# Mutating a minibinder against an archaeal Roadblock/LAMTOR2 protein

A lone tryptophan marked one side of the binding site on the target, a Roadblock/LAMTOR2 domain-containing protein from Archaea. Beside it ran a helix whose surface passed from leucines at one end to charged residues at the other.

Target sequence: MKPIYISERGVGGLKRRLHDILKWGHEGLSDQYLLVLFRTDGLIITSIPELPEDDLDIGSAIYSLVTGVQKLAYNVGIDNTNTIILTGNSTSVVIVIRDEVGVMAISDRGVNLGLILLQLETILDKCLEVLTRERV

Starting binder sequence: HMSDEELYERILEVVNEIARKLRNGEEVSKELDLELMELAFEWFKRAEDQGNPYPPEVQILDDGRLRFRFTDKDTGKERYLIRDPNGNFSLEEA

A model of the two together, with the target as the first chain:
């Protein structure tokens, strides 16, 4: 299993700005347990709450899930899977992906799905705006 | 921090601006689209977390579409502005 790293060069201010976007999107949603900004190669960029150092498996799990879904989508002729929704008995997992970057939320099942989709799409757009500006 | 009334009024301003652009064949900028998304998200977040009333004129559908009922300033008629998850807008008669 490969560790997932963000290069330390140029990361401090960028990670804080992305983290602040997640914090903005999460504010007031106490039934949302985890919000993760990630690259589709499995790199965790930042999260709310910040993941403990010894919780190294979530990036690997996200990578496996996204890769598996995209493989299924390809095999059945679905072009560009950009949304993944998993619902369990008590929780839901929602992932929105664009341009090899994604946002994942883990929430109580009772949280309105439309609200979560709006949340993640808005967060992702704000984060992508920051990421594209930092390439300059 | 905007009050609930200020937030609602700003939503209506942005909705009317988008409606005017659609009628005139003008493009809705990414900046204006994102502003609408941010305002709608804040409105729904307040409604879901704090039990604050919000007007029935602002709806989130199960598929992620946003629907805004508003008085069109150009025609005086009630209309819906609909935004789909891909950022496409349409107008419908209420």
């Amino acid at each position: 299993m490969k560790p997932i790293y963000i290069s330390e060069r140029g990361v401090g201010g960028l990670k804080r700005r992305l983290h602040d976007i997640l914090k903005w999107g999460h504010e007031g949603l106490s039934d949302q347990y985890l919000l993760v900004l990630f690259r589709t190669d499995g790199l965790i960029i930042t999260s709310i709450p910040e993941l403990p150092e010894d919780d190294l498996d979530i990036g690997s799990a996200i990578y496996s899930l996204v890769t598996g879904v995209q493989k299924l989508a390809y095999n059945v002729g679905i072009d560009n899977t950009n949304t993944i929704i998993l619902t369990g008995n008590s929780t839901s997992v929602v992932i929105v992906i664009r341009d090899e970057v994604g946002v994942m939320a883990i929430s109580d099942r009772g949280v309105n799905l439309g609200l979560i989709l709006l949340q993640l799409e808005t967060i992702l757009d704000k984060c992508l705006e920051v990421l594209t500006r930092e390439r300059v | 921090h905007m009050s609930d009334e200020e937030l609602y009024e700003r939503i209506l301003e942005v909705v009317n601006e988008i409606a005017r652009k659609l009628r005139n064949g003008e493009e809705v900028s990414k900046e204006l689209d994102l502003e609408l998304m941010e305002l709608a998200f804040e409105w729904f977040k307040r409604a879901e977390d704090q039990g604050n009333p919000y007007p029935p004129e602002v709806q989130i559908l199960d598929d992620g579409r946003l629907r805004f009922r508003f008085t069109d300033k150009d025609t005086g008629k009630e209309r819906y502005l609909i935004r789909d998850p891909n950022g496409n807008f349409s107008l419908e008669e209420a």

The 94-residue binder met this site with its second helix and three strands. Each step mutated the running best, initially the starting design, and was compared with it. However reasonable they seem, all structures and binding outcomes here were computed rather than measured.

## Step 1: I60Y

Binder I60, on the first strand, rested against target G114 and was changed to tyrosine. Judged against the running best, the variant's predicted hold was far looser. No reliable pose emerged. Glycine lets a partner approach closely, so there was probably little room for a ring.

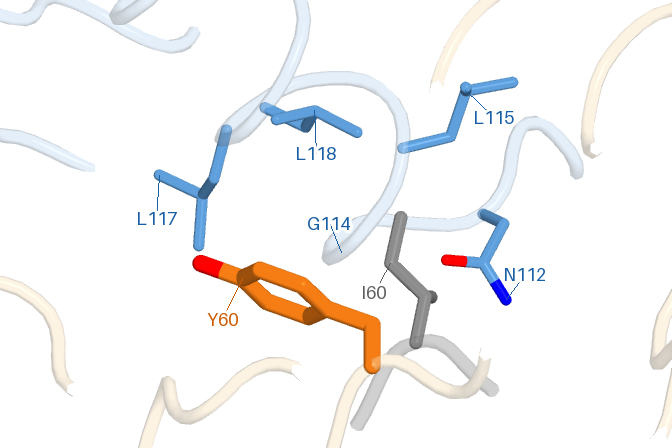
I60Y overlaid on the earlier pose near target G114 and L118, with the old side chain gray, the new one orange and target residues blue. Only one of the repeated predictions is pictured each time, with dashes for its possible hydrogen bonds; the description keeps to bonds found in a majority of the models.

## Step 2: L34D, D49V and R83N

Three binder residues changed: L34, which lay against target K126; D49, which grazed target G28; and R83, which formed a salt bridge with target E121. The predicted outcome was a steep decline in binding, with no dependable pose. Losing both nonpolar packing and a charge pair could explain this, but no single mutation could be blamed.

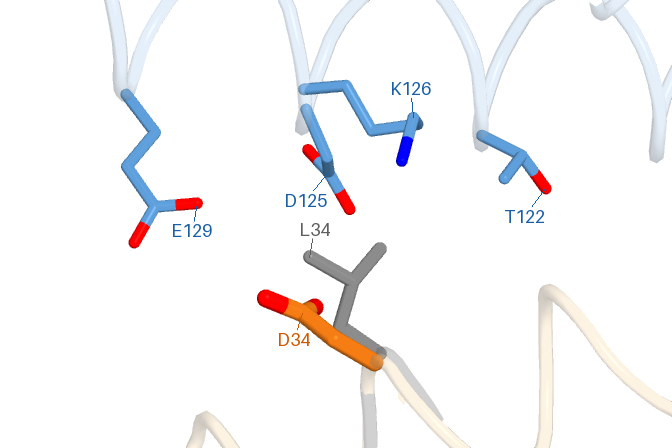
L34D overlaid on the earlier pose near target T122, D125 and K126.

## Step 3: E38I

Isoleucine replaced E38 on the binder's second helix, which had touched target W24 and paired with target K126. E38I was a large predicted loss for binding. The binder's placement became uncertain, perhaps because nothing in this variant compensated for the missing salt bridge.

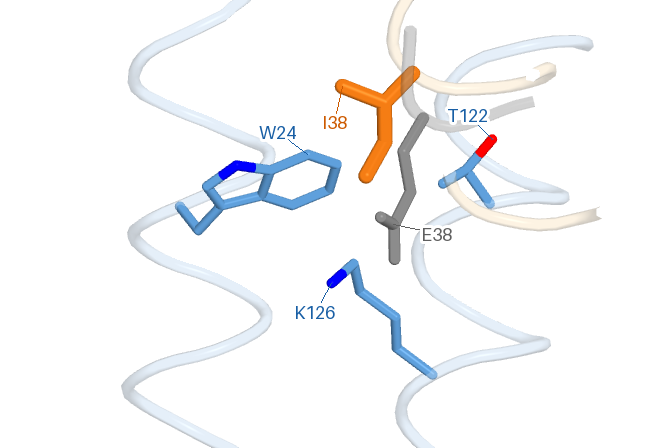
E38I beside target W24, T122 and K126.

## Step 4: E38I, L61Q and P85A

The same mutation beside target W24 and K126 was combined with two others. Binder L61, on the first strand, had made no lasting contact, while loop residue P85 had brushed target E121. This variant was predicted to associate more readily than the running best, and all three mutations were carried forward.

I38 kept contact with target W24 without the salt bridge, Q61 grazed target G114, and A85 had no steady partner. Binder F41 gained target G28 while losing W24, G25 and L118. Since E38I alone had fared badly, one or both companions apparently changed its setting, although the contacts did not reveal how.

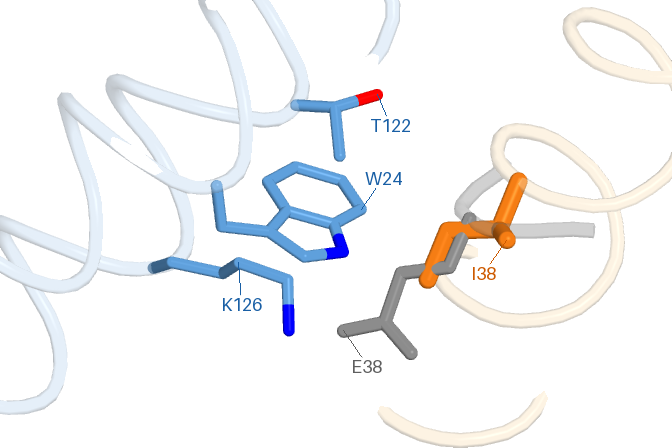
E38I in the triple variant, beside target W24, T122 and K126.

## Step 5: I60V

Binder I60, now touching target G114 and L118, was shortened to valine. Modelled binding moved sharply downward relative to the running best, and no convincing pose remained. Together with I60Y, this suggested a closely fitted space, which valine underfilled and tyrosine overfilled.

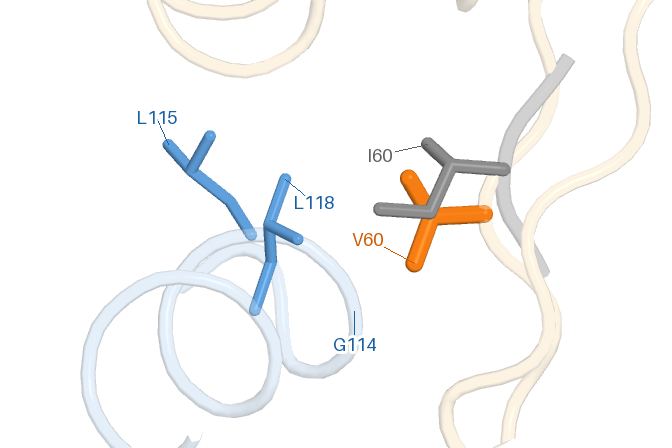
I60V beside target G114, L115 and L118.

## Step 6: L34Q

Glutamine replaced L34, which leaned on target K126 from the binder's second helix. Against the running best, the variant's computed hold was much looser, and its position was unresolved. Leucine may have covered the lysine's hydrocarbon stem, a role less suited to a polar amide.

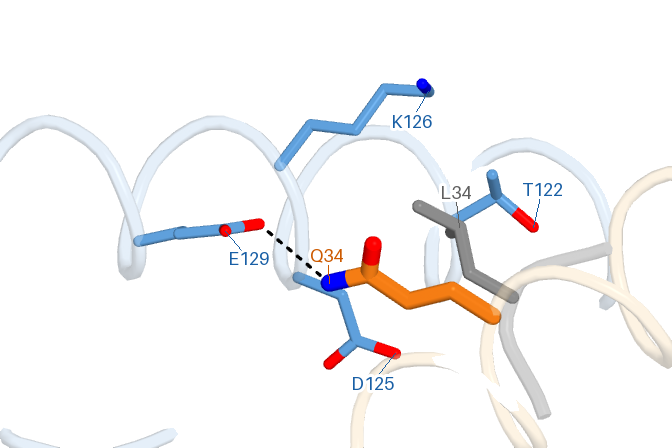
L34Q beside target T122, D125, K126 and E129.

## Step 7: N86Q

Binder N86, a loop residue without a steady target contact, was lengthened to glutamine. The predicted outcome was essentially no change, and the mutation was not kept. Q86 also found no partner, which probably explained the indifference.

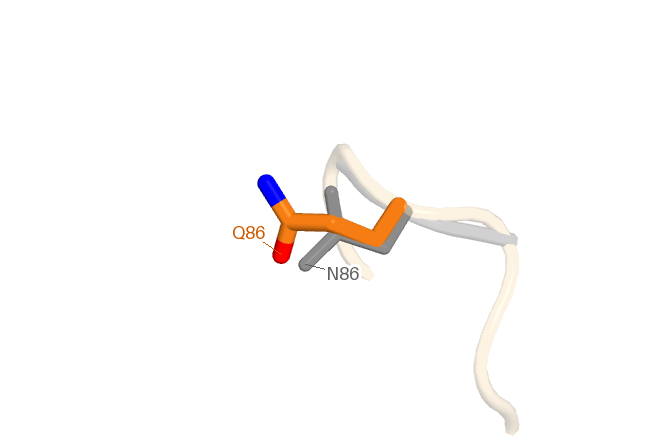
N86Q, with no target residue near enough to be drawn.

## Step 8: K30R

K30, on the binder's second helix, had no persistent target contact before becoming arginine. K30R was a predicted loss for binding. R30 formed a salt bridge with target D125 but also approached target R98, so repulsion between positive charges may have outweighed the new attraction.

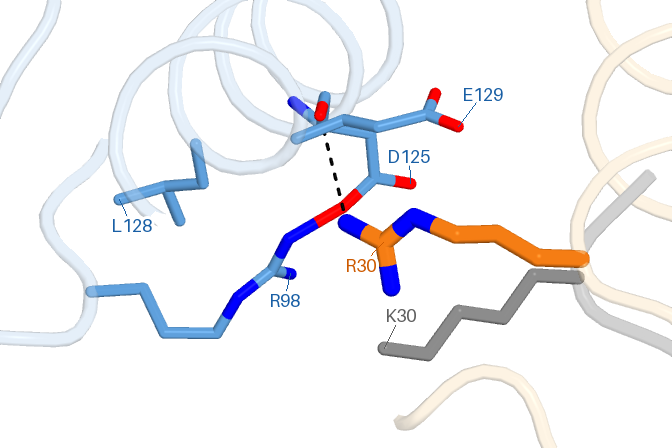
K30R near target R98, D125, L128 and E129.

## Step 9: I38L

Binder I38, resting on target W24, was exchanged for its isomer leucine. The variant was predicted to associate far less readily than the running best and could not be placed reliably. Both residues are nonpolar, so the position of the branch probably mattered against the tryptophan.

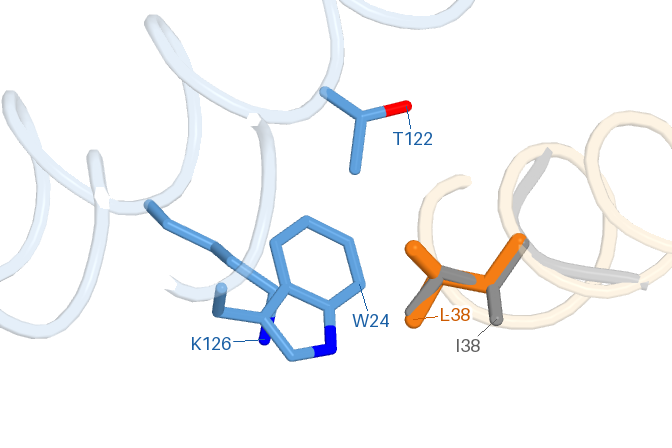
I38L overlaid on the earlier pose near target W24, T122 and K126.

## Step 10: L34N

Binder L34, still against target K126, became asparagine. In the model, binding moved steeply downward, leaving no trustworthy pose. As with glutamine, an amide seemed a poor substitute for leucine's nonpolar surface.

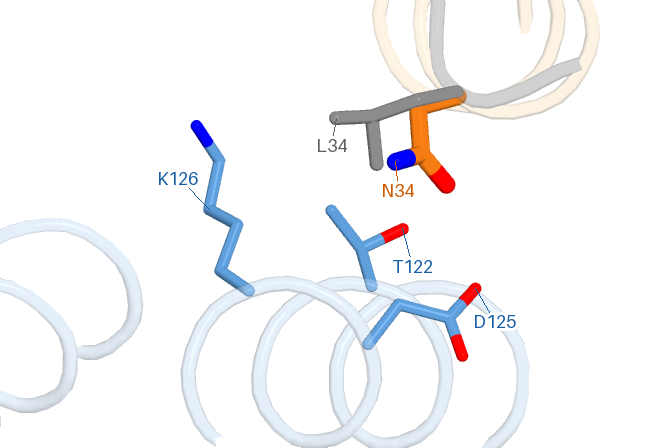
L34N overlaid on the earlier pose near target T122, D125 and K126.

## Step 11: R83D

Aspartate replaced R83, which reached from the binder's third strand to pair with target E121. Compared with the running best, the expected hold was far looser. No clear pose was found. Reversing the charge removed the salt bridge and probably set two acidic groups against each other.

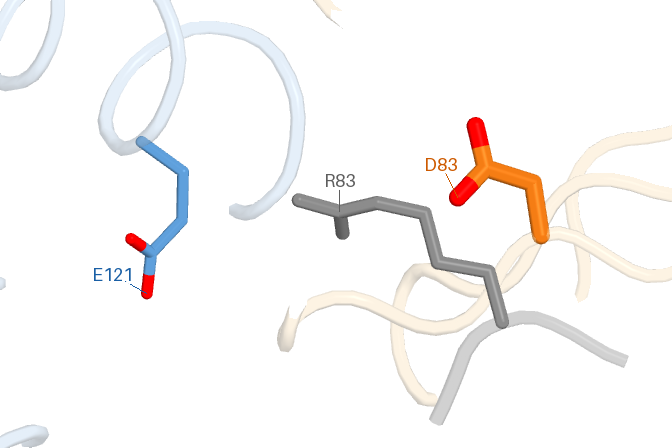
R83D near target E121.

## Step 12: L34W, F41V and L66K

Three nonpolar binder residues changed together. L34 had touched target K126; F41 had spanned target G28, L29, L115 and Q119; and L66, on the second strand, had met target L118. The computed outcome was a large decline in binding.

The pose shifted. W34 touched target K126 and E129, V41 met target L115, L118 and Q119, and K66 kept target L118 while forming a salt bridge with E121. Binder F44 and K45 also gained contacts. These additions may not have repaid the lost phenyl ring or the charge placed beside a leucine, but the mutations' effects could not be separated.

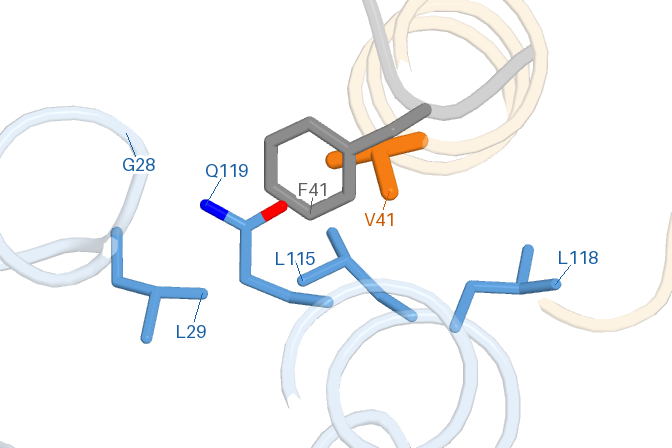
F41V beside target G28, L29, L115, L118 and Q119.

## Step 13: F44Y

F44, on the binder's second helix, only skimmed target L115 before gaining a hydroxyl group. F44Y was a large modelled loss for binding. Y44 lightly touched target N112 and L115, and binder I60 gained contact with L115. These small changes did not explain so great a loss.

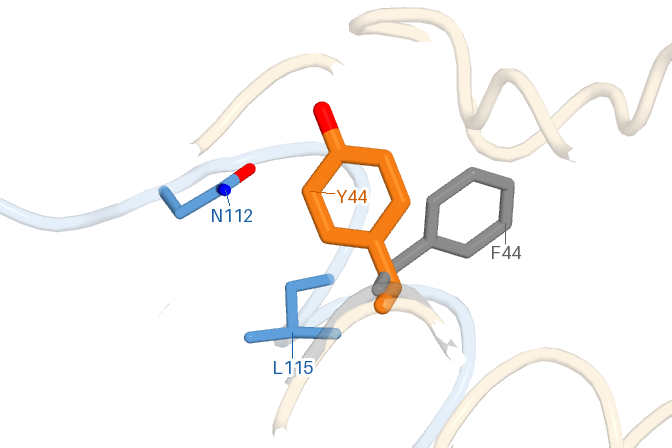
F44Y beside target N112 and L115.

## Step 14: M37F

Phenylalanine replaced M37, which lay across target L118 and E121 from the binder's second helix. The variant was expected to associate far less readily than the running best, and its pose was uncertain. A rigid ring may not have fitted where flexible methionine had.

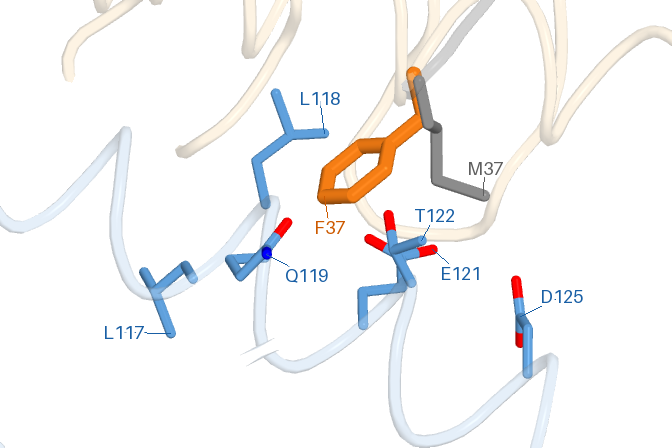
M37F overlaid on the earlier pose near target L118, E121, T122 and D125.

## Step 15: M37R

The same methionine, against target L118 and E121, became arginine. Per the model, binding moved upward, and M37R joined the running best. R37 preserved both contacts and added a salt bridge with target D125. Its flexible stem probably stood in for methionine while its positive tip reached the acidic stretch of the target helix.

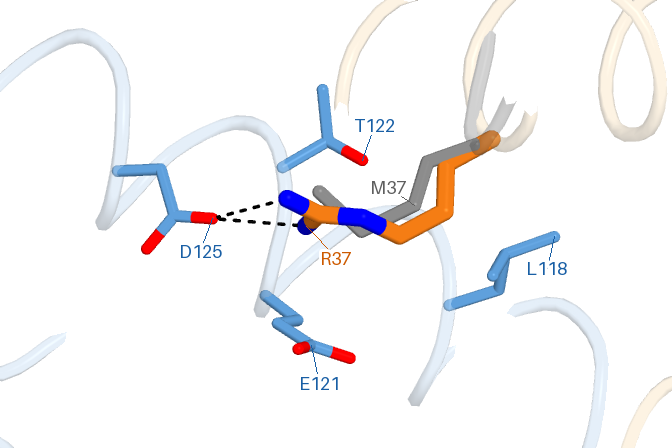
M37R beside target L118, E121, T122 and D125.

## Step 16: L66N

Binder L66, nestled against target L118, became asparagine. Judged against the running best, the predicted hold was much looser, with no credible pose. The shorter, polar side chain probably left the target leucine poorly covered.

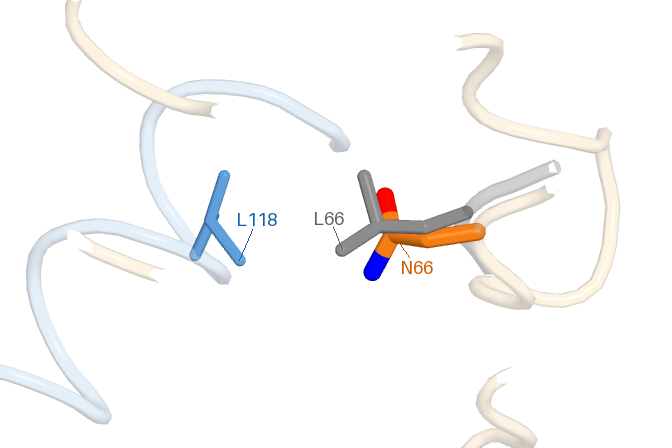
L66N beside target L118.

## Step 17: I38Y, F41V and K45Q

Three mutations fell along the binder's second helix. I38 had touched target W24; F41 had covered target G28, L29, L115, L118 and Q119; and K45 had grazed target G28 and L29. The predicted outcome was a severe decline in binding.

Y38 still met target W24 and Q45 reached target L115, but V41 lacked the contacts with target G28 and L29. Both variants containing F41V had fared badly, which hinted that the ring mattered, although this mutation was never tried alone.

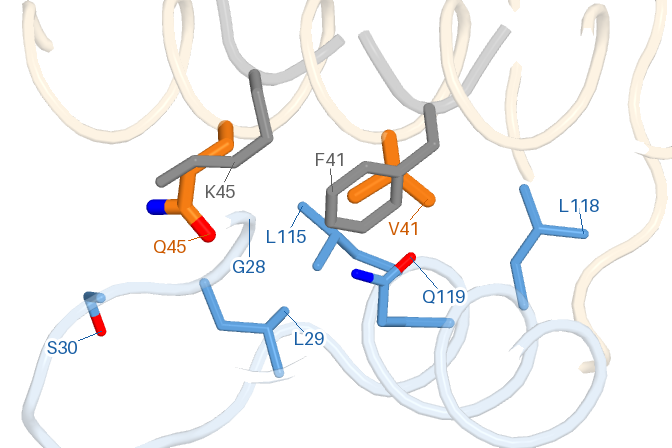
F41V and K45Q near target G28, L29, L115, L118 and Q119.

## Step 18: F44L

Binder F44, by now lying against target L115, became leucine. F44L was a predicted gain for binding and was retained. L44 kept that contact, while binder Y54 lost a hydrogen bond to target N112. Given the tyrosine result, a smaller nonpolar side chain may have fitted more comfortably, though the contacts alone did not explain the gain.

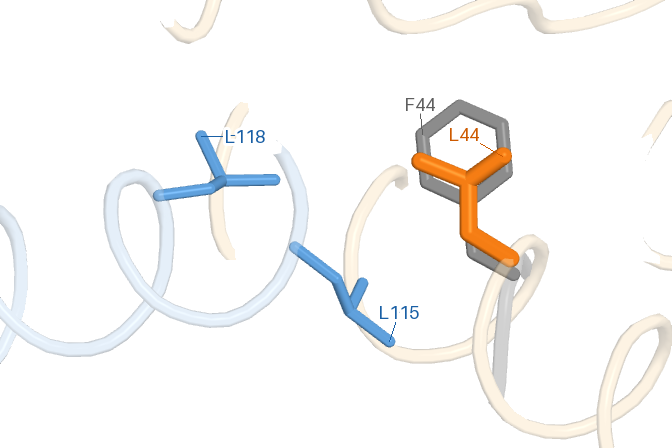
F44L beside target L115 and L118.

## The design with M37R, E38I, F44L, L61Q and P85A

The best design overall carried these five mutations. It was predicted to bind far better than the starting design, and its interface was modelled with confidence.

Final binder sequence: HMSDEELYERILEVVNEIARKLRNGEEVSKELDLELRILAFEWLKRAEDQGNPYPPEVQIQDDGRLRFRFTDKDTGKERYLIRDANGNFSLEEA

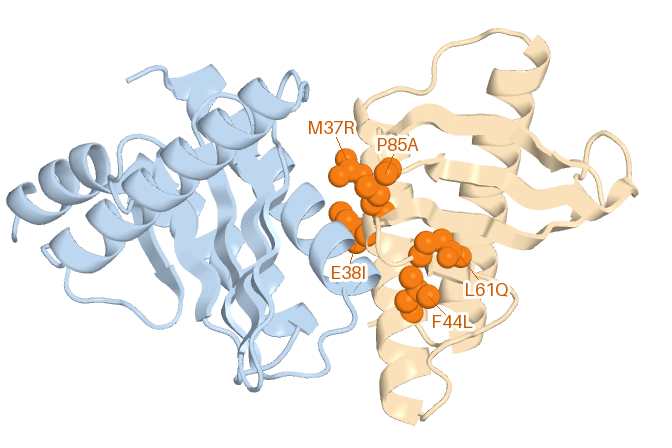
The final complex, with the target pale blue, the binder pale orange and side chains that differ from the start as orange spheres.

## What the target wanted from a binder

The predictions favored closely fitted nonpolar side chains over target G114, L115 and L118: isoleucine at binder position 60, leucines at 44 and 66, and probably phenylalanine at 41. Leucine at 34 suited the surface near target T122 and K126. Isoleucine at 38 suited target W24, but was favored only in the company of L61Q and P85A. Over target E121 and D125, the preferred partners were arginines at binder positions 37 and 83.

The predictions argued against polar replacements at binder positions 34 and 66, tyrosine at 44 or 60, phenylalanine at 37, an acid at 83, and arginine at 30, close to target R98. Even conservative exchanges such as I60V and I38L were strongly disfavored, suggesting that this target needed the shape of each side chain matched as well as its chemistry.